# Designing a minibinder against a Methanobrevibacter FMN reductase

This site on the NADPH-dependent FMN reductase from *Methanobrevibacter* posed a mixed chemical problem. Tryptophans and tyrosines, mostly on loops, lay among charged side chains, so a binder had to cover broad rings without stranding the polar groups on and around them.

Target sequence: MSGLIVYYSYKNHTRMIAEKISEITGFDLCEIKTVDDYTDDYDALVDETVDNLKSQTKPELQPLDKDISGYDTIVVGSPVWWYTIAPPIRTFLSSNDFTGKTVIPFVTHAGWPRSAIKEASRVAEANGANVENPMEIQFTTDYDADELVTSGDDIKSWINSL

Starting minibinder, 83 residues: GKEKRRRIFMRNLERMLEIAKEARELEEKTGKKMTADEFVDFVALYMPLTEEAGDAQLVLKGAVERNMTVEEIIERLKELIAQ

Predicted complex (target, then binder):
């Protein structure tokens, strides 16, 4: 029995949490990559994302580095993209069969996660998952500082409960 | 750092102001006022602000907490942009 951490991270925050989970649990890491990358210039991203949200919510993904069929527990990590999970995570959750698996969703956000964790949970459940221990992890609004608001002790306690 | 964070914040405020003016026009056309929550849902169709833009989302969070009208949100955004 082993776990897999599947996550999408635009820059650092979701990756930081995924790596911390892996360090503590020994679960394998699997970063989601899209076929067409989002720009790494934030101003350009906001412009592009507005247009894309009107037309595309499930971008095509590069093949995953890991096969989920080999894992009983799947941790799924996403940043909050304004009102919900990031589109690459929506593709992942809606394109896979999670029957017989536990899915543990987490989101990273800067103070207003809205319904992102509920959407992740609902899509996973619609695809057969047993959803457990969903978690919202808050960073400060100074995005480049990579600084948590959620206490390190609360994060560690959550990870240990997995 | 701080200069990039401020630039993103100001640009996002300007975008929100443009969207708020469209929402006001919609209110006038329909005769129906948006709640602050409905306004945020309206903004979210056009501004997928992520954790990276942080400060701008807190302006909207404050508007919801204070139950602000679209007109009050417009005035608040103008004040913030003018600073």
């Amino acid at each position: 029995m082993s776990g897999l951490i599947v996550y999408y991270s635009y820059k650092n925050h979701t990756r930081m949490i995924a790596e911390k989970i892996s360090e503590i649990t020994g679960f394998d890491l699997c970063e989601i990559k899209t076929v067409d990358d989002y720009t790494d210039d934030y101003d350009a991203l906001v412009d592009e994302t507005v247009d894309n949200l009107k037309s595309q919510t499930k971008p095509e993904l590069q093949p995953l580095d890991k096969d989920i069929s080999g894992y009983d527990t799947i941790v799924v990590g996403s940043p909050v993209w304004w009102y919900t999970i990031a589109p690459p995570i929506r593709t992942f959750l809606s394109s896979n069969d999670f029957t017989g698996k536990t899915v543990i969703p987490f989101v990273t956000h800067a103070g207003w996660p809205r319904s992102a964790i509920k959407e992740a949970s609902r899509v996973a459940e619609a695809n057969g998952a047993n959803v457990e221990n969903p978690m919202e992890i808050q960073f400060t609004t100074d995005y480049d500082a990579d600084e948590l608001v959620t206490s390190g002790d609360d994060i560690k306690s959550w990870i240990n409960s997995l | 750092g701080k200069e990039k964070r401020r630039r993103i914040f100001m640009r996002n405020l300007e975008r929100m102001l443009e969207i708020a003016k469209e929402a006001r026009e919609l209110e006038e056309k329909t005769g129906k006022k948006m709640t602050a929550d409905e306004f945020v849902d309206f903004v979210a169709l056009y501004m997928p602000l992520t954790e990276e833009a942080g400060d701008a989302q807190l302006v909207l969070k404050g508007a919801v907490e204070r139950n602000m009208t679209v007109e009050e949100i417009i005035e608040r955004l103008k004040e913030l942009i003018a600073q």

All structures and changes in binding described here were predicted, not measured.

## G54A

G54A, in binder helix 3, was predicted to stabilize the complex greatly and gave the new working design. Glycine had only grazed the target's Ala110 and Thr141, whereas alanine rested against Thr141. The methyl group probably filled a small gap and favored the helix. Elsewhere, the backbone of binder Met47 gained a hydrogen bond to target Trp82.

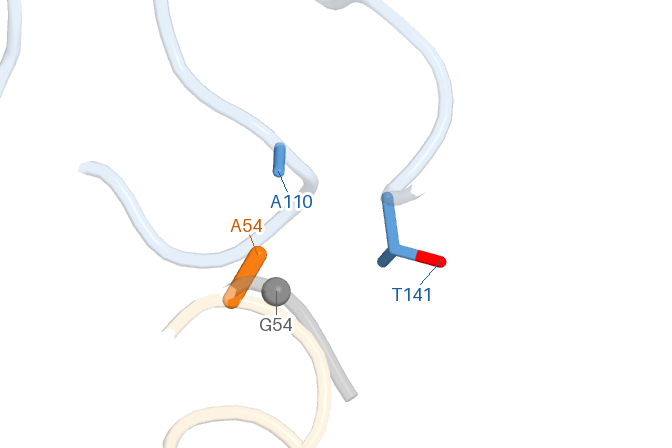
G54A beside target Ala110 and Thr141, with the old side chain gray, the new one orange and target residues blue. Throughout, dashed lines are the polar contacts of just the one model drawn; the text counts only contacts that most of the models share.

## A53P

The predicted effect of A53P, in the binder loop before helix 3, was negative, and alanine stayed. Proline lay more fully against target Tyr42, but hydrogen bonds from binder Arg5 to target Thr141 and from binder Met47 to target Trp82 disappeared. Its rigid ring may have shifted the loop.

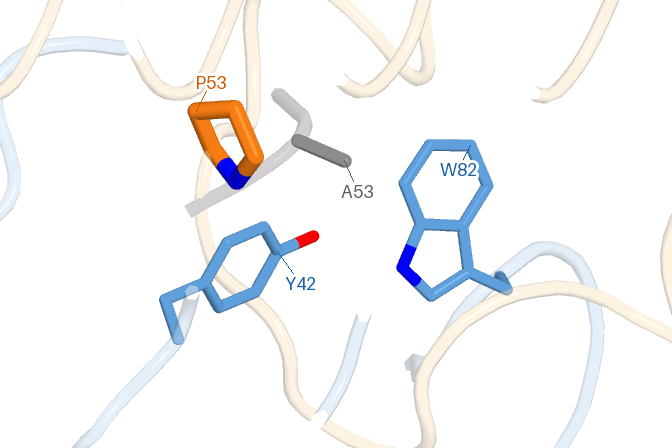
A53P with target Tyr42 and Trp82.

## E51L

E51L, in the same loop, was predicted to be strongly deleterious and was dropped. Glutamate had leaned on target Lys11 and hydrogen-bonded to target Trp81. A leucine side chain cannot make that bond, a plausible cause, although the variant could not be placed reliably enough to read its contacts.

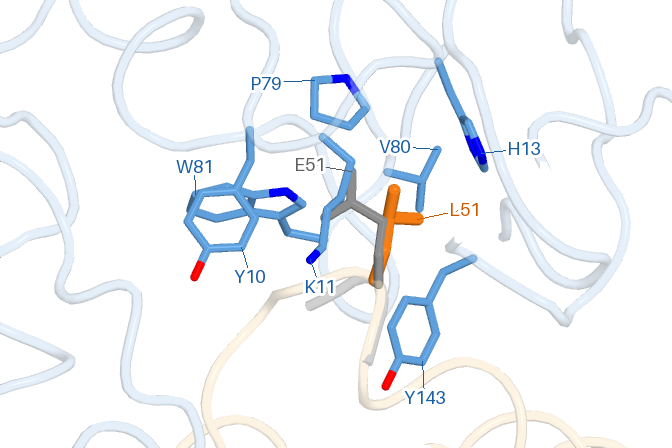
E51L among target Tyr10, Lys11, Trp81 and Tyr143.

## L26K

L26K, in binder helix 1, was predicted to be beneficial and was carried forward. Neither residue made a lasting contact with the target, so the interface offered no explanation. Lysine may simply have suited the binder's own surface better.

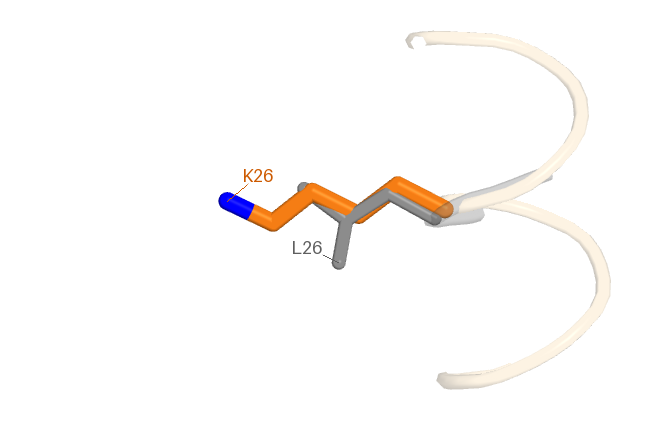
L26K, with no target residue near enough to be drawn.

## R11K

R11K, also in helix 1, was predicted to be neutral, and the working design kept arginine. Arginine had touched target Val46 and formed salt bridges with target Asp43 and Asp47. Lysine retained only the bridge to Asp43, suggesting that a positive charge near that aspartate was enough.

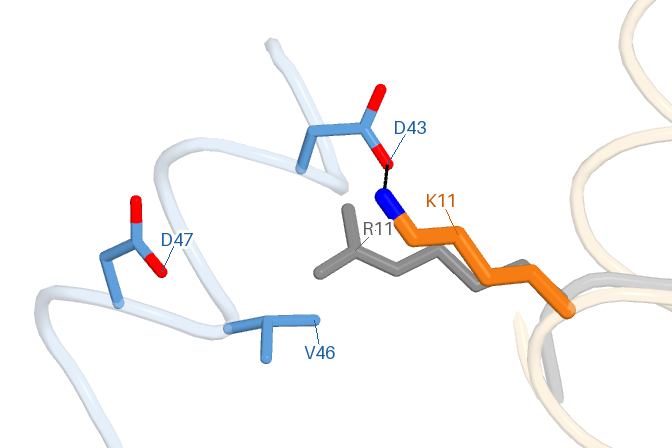
R11K facing target Asp43, Val46 and Asp47.

## Q57E

Q57E, in binder helix 3, had a positive predicted effect and joined the working design. Glutamine had lain against target Tyr83, while glutamate only brushed that ring and target Trp112. Any gain was probably indirect: binder Arg15 acquired a salt bridge to target Asp43, and the backbone of binder Val40 a hydrogen bond to Tyr83, although binder Arg11 lost contacts.

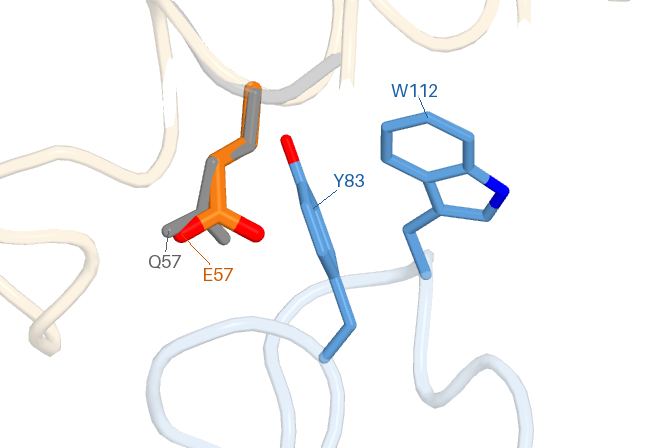
Q57E near target Tyr83 and Trp112.

## E51G

E51G, in the binder loop, was predicted to destabilize the complex severely and was discarded. Glycine gave up the contacts with target Lys11 and Trp81 and scarcely reached target Tyr143. Since leucine had also fared badly, the position appeared to need glutamate's polar end as well as its bulk.

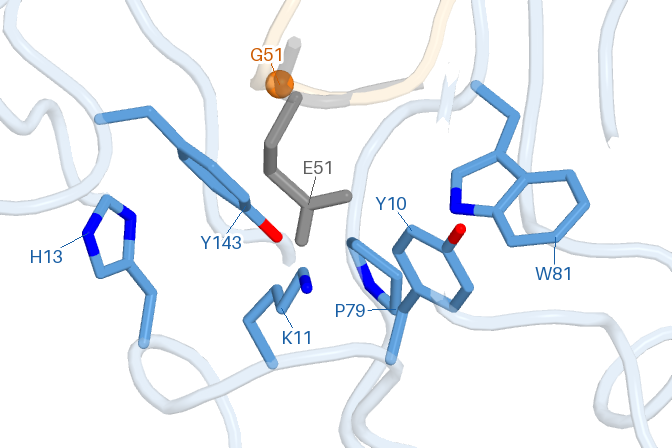
E51G with target Lys11, Trp81 and Tyr143.

## R5Y

For R5Y, early in binder helix 1, the predicted effect was strongly negative, so arginine remained. It had hydrogen-bonded to target Thr141, formed a salt bridge with target Asp142 and lain against target Tyr143. Tyrosine kept only the last contact, and ring packing apparently could not replace the polar interactions.

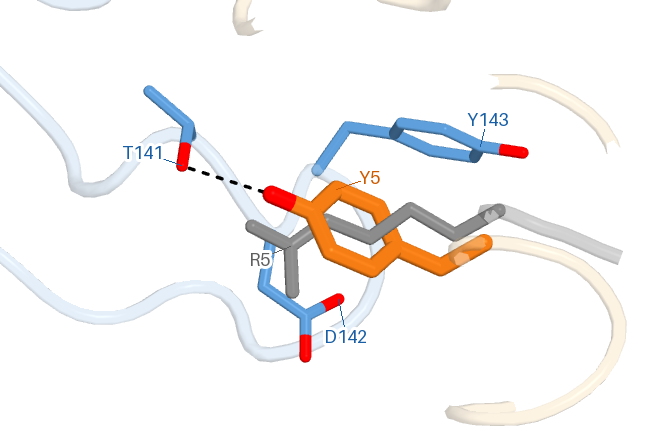
R5Y beside target Thr141, Asp142 and Tyr143.

## D55W

D55W, in binder helix 3, was predicted to be highly deleterious and was not kept. Aspartate had hydrogen-bonded to target Thr141. No trustworthy arrangement emerged for the variant, so losing that bond and crowding the site with an indole remained only possible explanations.

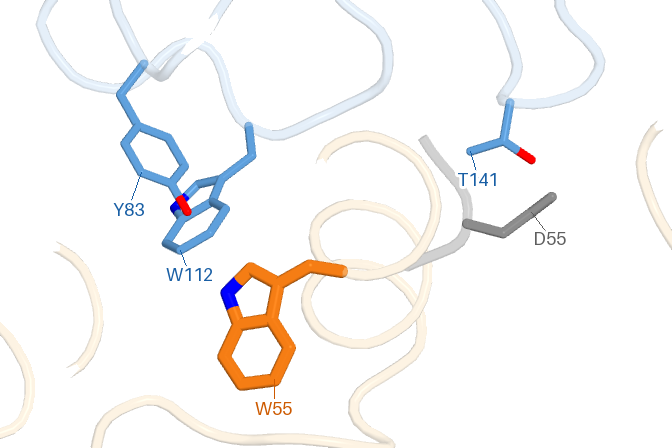
D55W laid onto the earlier design's pose, with target Tyr83, Trp112 and Thr141.

## R15L

R15L, in binder helix 1, had a large negative predicted effect and was set aside. Arginine had paired with target Asp43 while resting on target Val46. Leucine lost the salt bridge and hardly met the valine, suggesting that both charge and reach mattered. Several hydrogen bonds from the binder backbone to target Trp82 and Tyr83 also went.

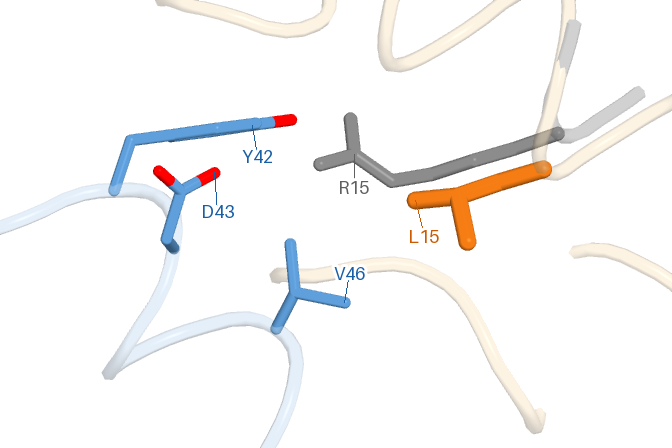
R15L with target Tyr42, Asp43 and Val46.

## R11I

A turn earlier on that helix, R11I was predicted to destabilize the complex and was not adopted. Isoleucine exchanged the salt bridge with target Asp43 for packing against target Tyr42, and binder Arg15 lost its own bridge to Asp43. Together with the tolerated lysine, this pointed to charge as the useful property.

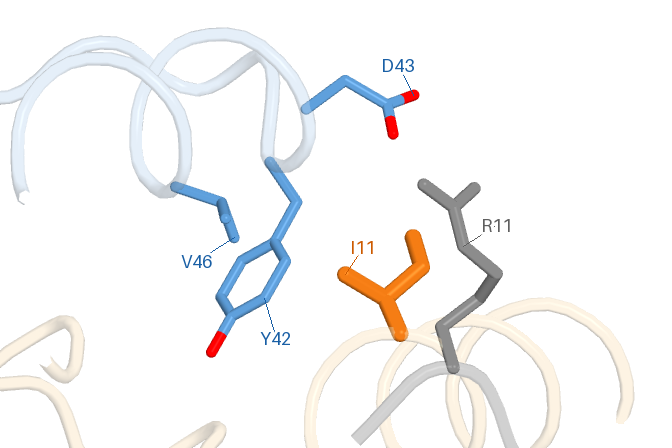
R11I near target Tyr42, Asp43 and Val46.

## L49Y

The binder loop change L49Y was predicted to be very deleterious, and leucine was retained. Leucine had nestled against target Trp82 and Tyr83, with a main-chain hydrogen bond to the backbone of Trp82. Tyrosine contacted target Trp81 and Trp82 without that bond, perhaps because its larger ring displaced the loop.

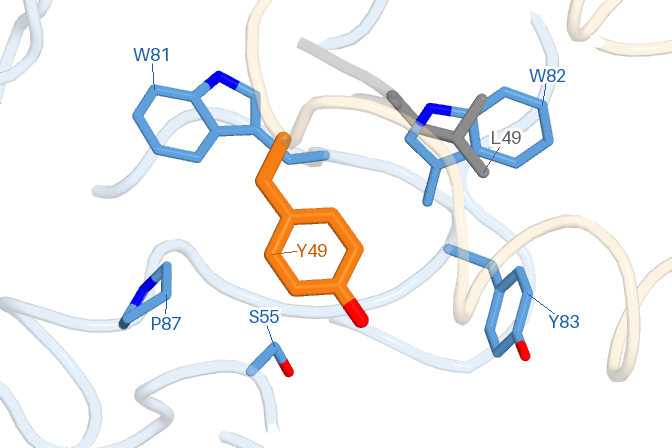
L49Y among target Trp81, Trp82 and Tyr83.

## P48L/K61F

P48L/K61F, in the binder loop and helix 3, was predicted to destabilize the complex greatly, and neither change was kept. Proline had fitted against the target's Tyr42, Leu45, Val46, Thr49 and Trp82, its backbone hydrogen-bonded to Tyr42. Leucine instead met the target's Tyr38, Leu45 and Trp81.

Phenylalanine preserved lysine's contact with target Trp112 but lost its hydrogen bond to the backbone of target Gly111. The whole binder shifted, and the penalty could not be assigned to either change alone.

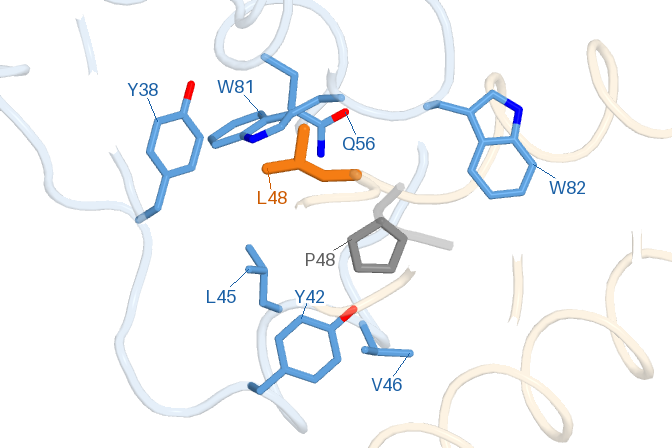
P48L with target Tyr38, Tyr42, Leu45, Trp81 and Trp82.

## L45R

The predicted effect of L45R, in binder helix 2, was negative, leaving the working design unchanged. Leucine had only skimmed target Val50 and Leu53, and arginine gained a backbone hydrogen bond with target Asn52. Losses elsewhere may have outweighed it, including binder Arg15's salt bridge and backbone hydrogen bonds to target Trp82 and Tyr83.

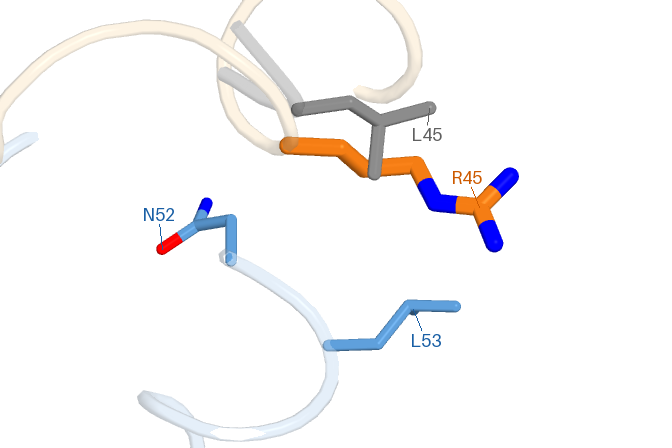
L45R beside target Asn52 and Leu53.

## V40A/E57Q

V40A/E57Q, in binder helices 2 and 3, was predicted to be beneficial, and both changes were adopted. Alanine kept the backbone hydrogen bond to target Tyr83 but shed valine's packing against that ring and target Trp112. The restored glutamine touched both rings as lightly as glutamate had, so the contacts did not explain the gain. The variant differed from the working design after L26K only by V40A, which indirectly favored alanine as the source.

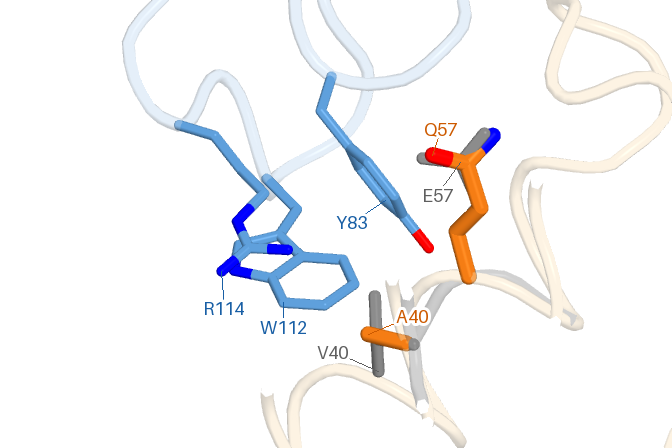
V40A/E57Q with target Tyr83, Trp112 and Arg114.

## R15H

R15H, in binder helix 1, was predicted to be strongly deleterious and was rejected. Histidine maintained contact with target Val46 but not the salt bridge to target Asp43. Being shorter than arginine and mostly uncharged, it probably shared leucine's shortcoming at this position.

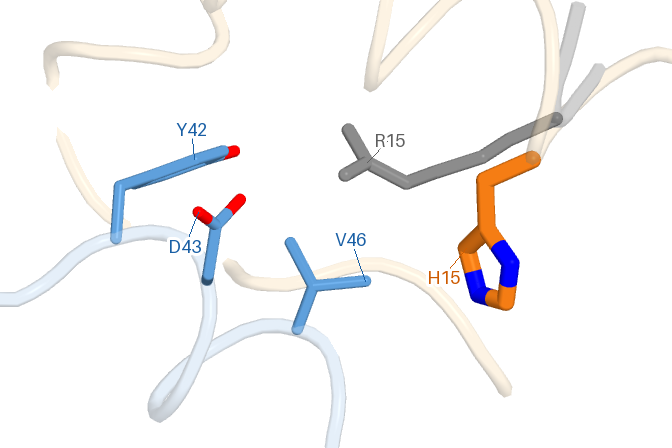
R15H facing target Tyr42, Asp43 and Val46.

## The resulting design: L26K/V40A/G54A

The best design carried L26K/V40A/G54A. Together these changes were predicted to stabilize the complex greatly relative to the start, and the interface was modelled with confidence.

Final sequence: GKEKRRRIFMRNLERMLEIAKEAREKEEKTGKKMTADEFADFVALYMPLTEEAADAQLVLKGAVERNMTVEEIIERLKELIAQ

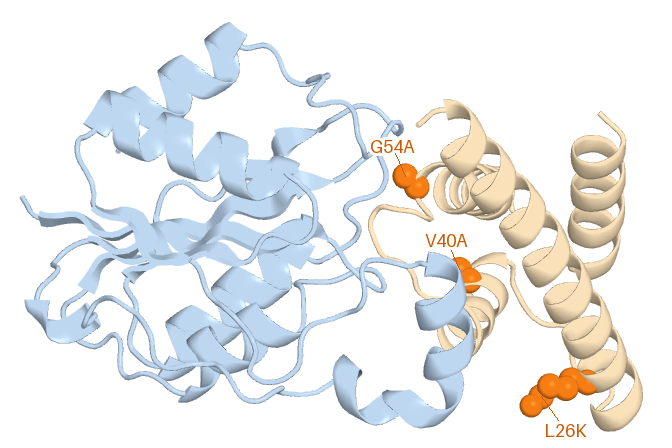
The final complex, with the target pale blue, the binder pale orange and the side chains of L26K/V40A/G54A as orange spheres.

## What this target wants from a binder

The predictions favored a binder loop fitted closely to the target's aromatic residues. Binder Pro48 and Leu49 supplied compact hydrophobic surfaces around target Trp82, while the backbones of binder Ala40, Ala44, Met47 and Leu49 hydrogen-bonded to Trp82 or its neighbor Tyr83. On binder helix 3, Leu60, Lys61 and Val64 covered target Trp112, though none was tested alone.

Around this core, the favored side chains were polar and matched to their partners: binder Arg5 to target Asp142, binder Arg15 to target Asp43, binder Glu51 to target Trp81 and Lys11, and binder Asp55 to target Thr141. Either arginine or lysine served at binder position 11. Alanine was preferred at 54 and probably at 40, and lysine at 26, away from the interface.

The predictions argued against replacing those charged interface residues with hydrophobic or aromatic ones, and against putting tyrosine at binder position 49, glycine at 51 or proline at 53. New packing generally did not pay when it cost an established salt bridge or backbone hydrogen bond.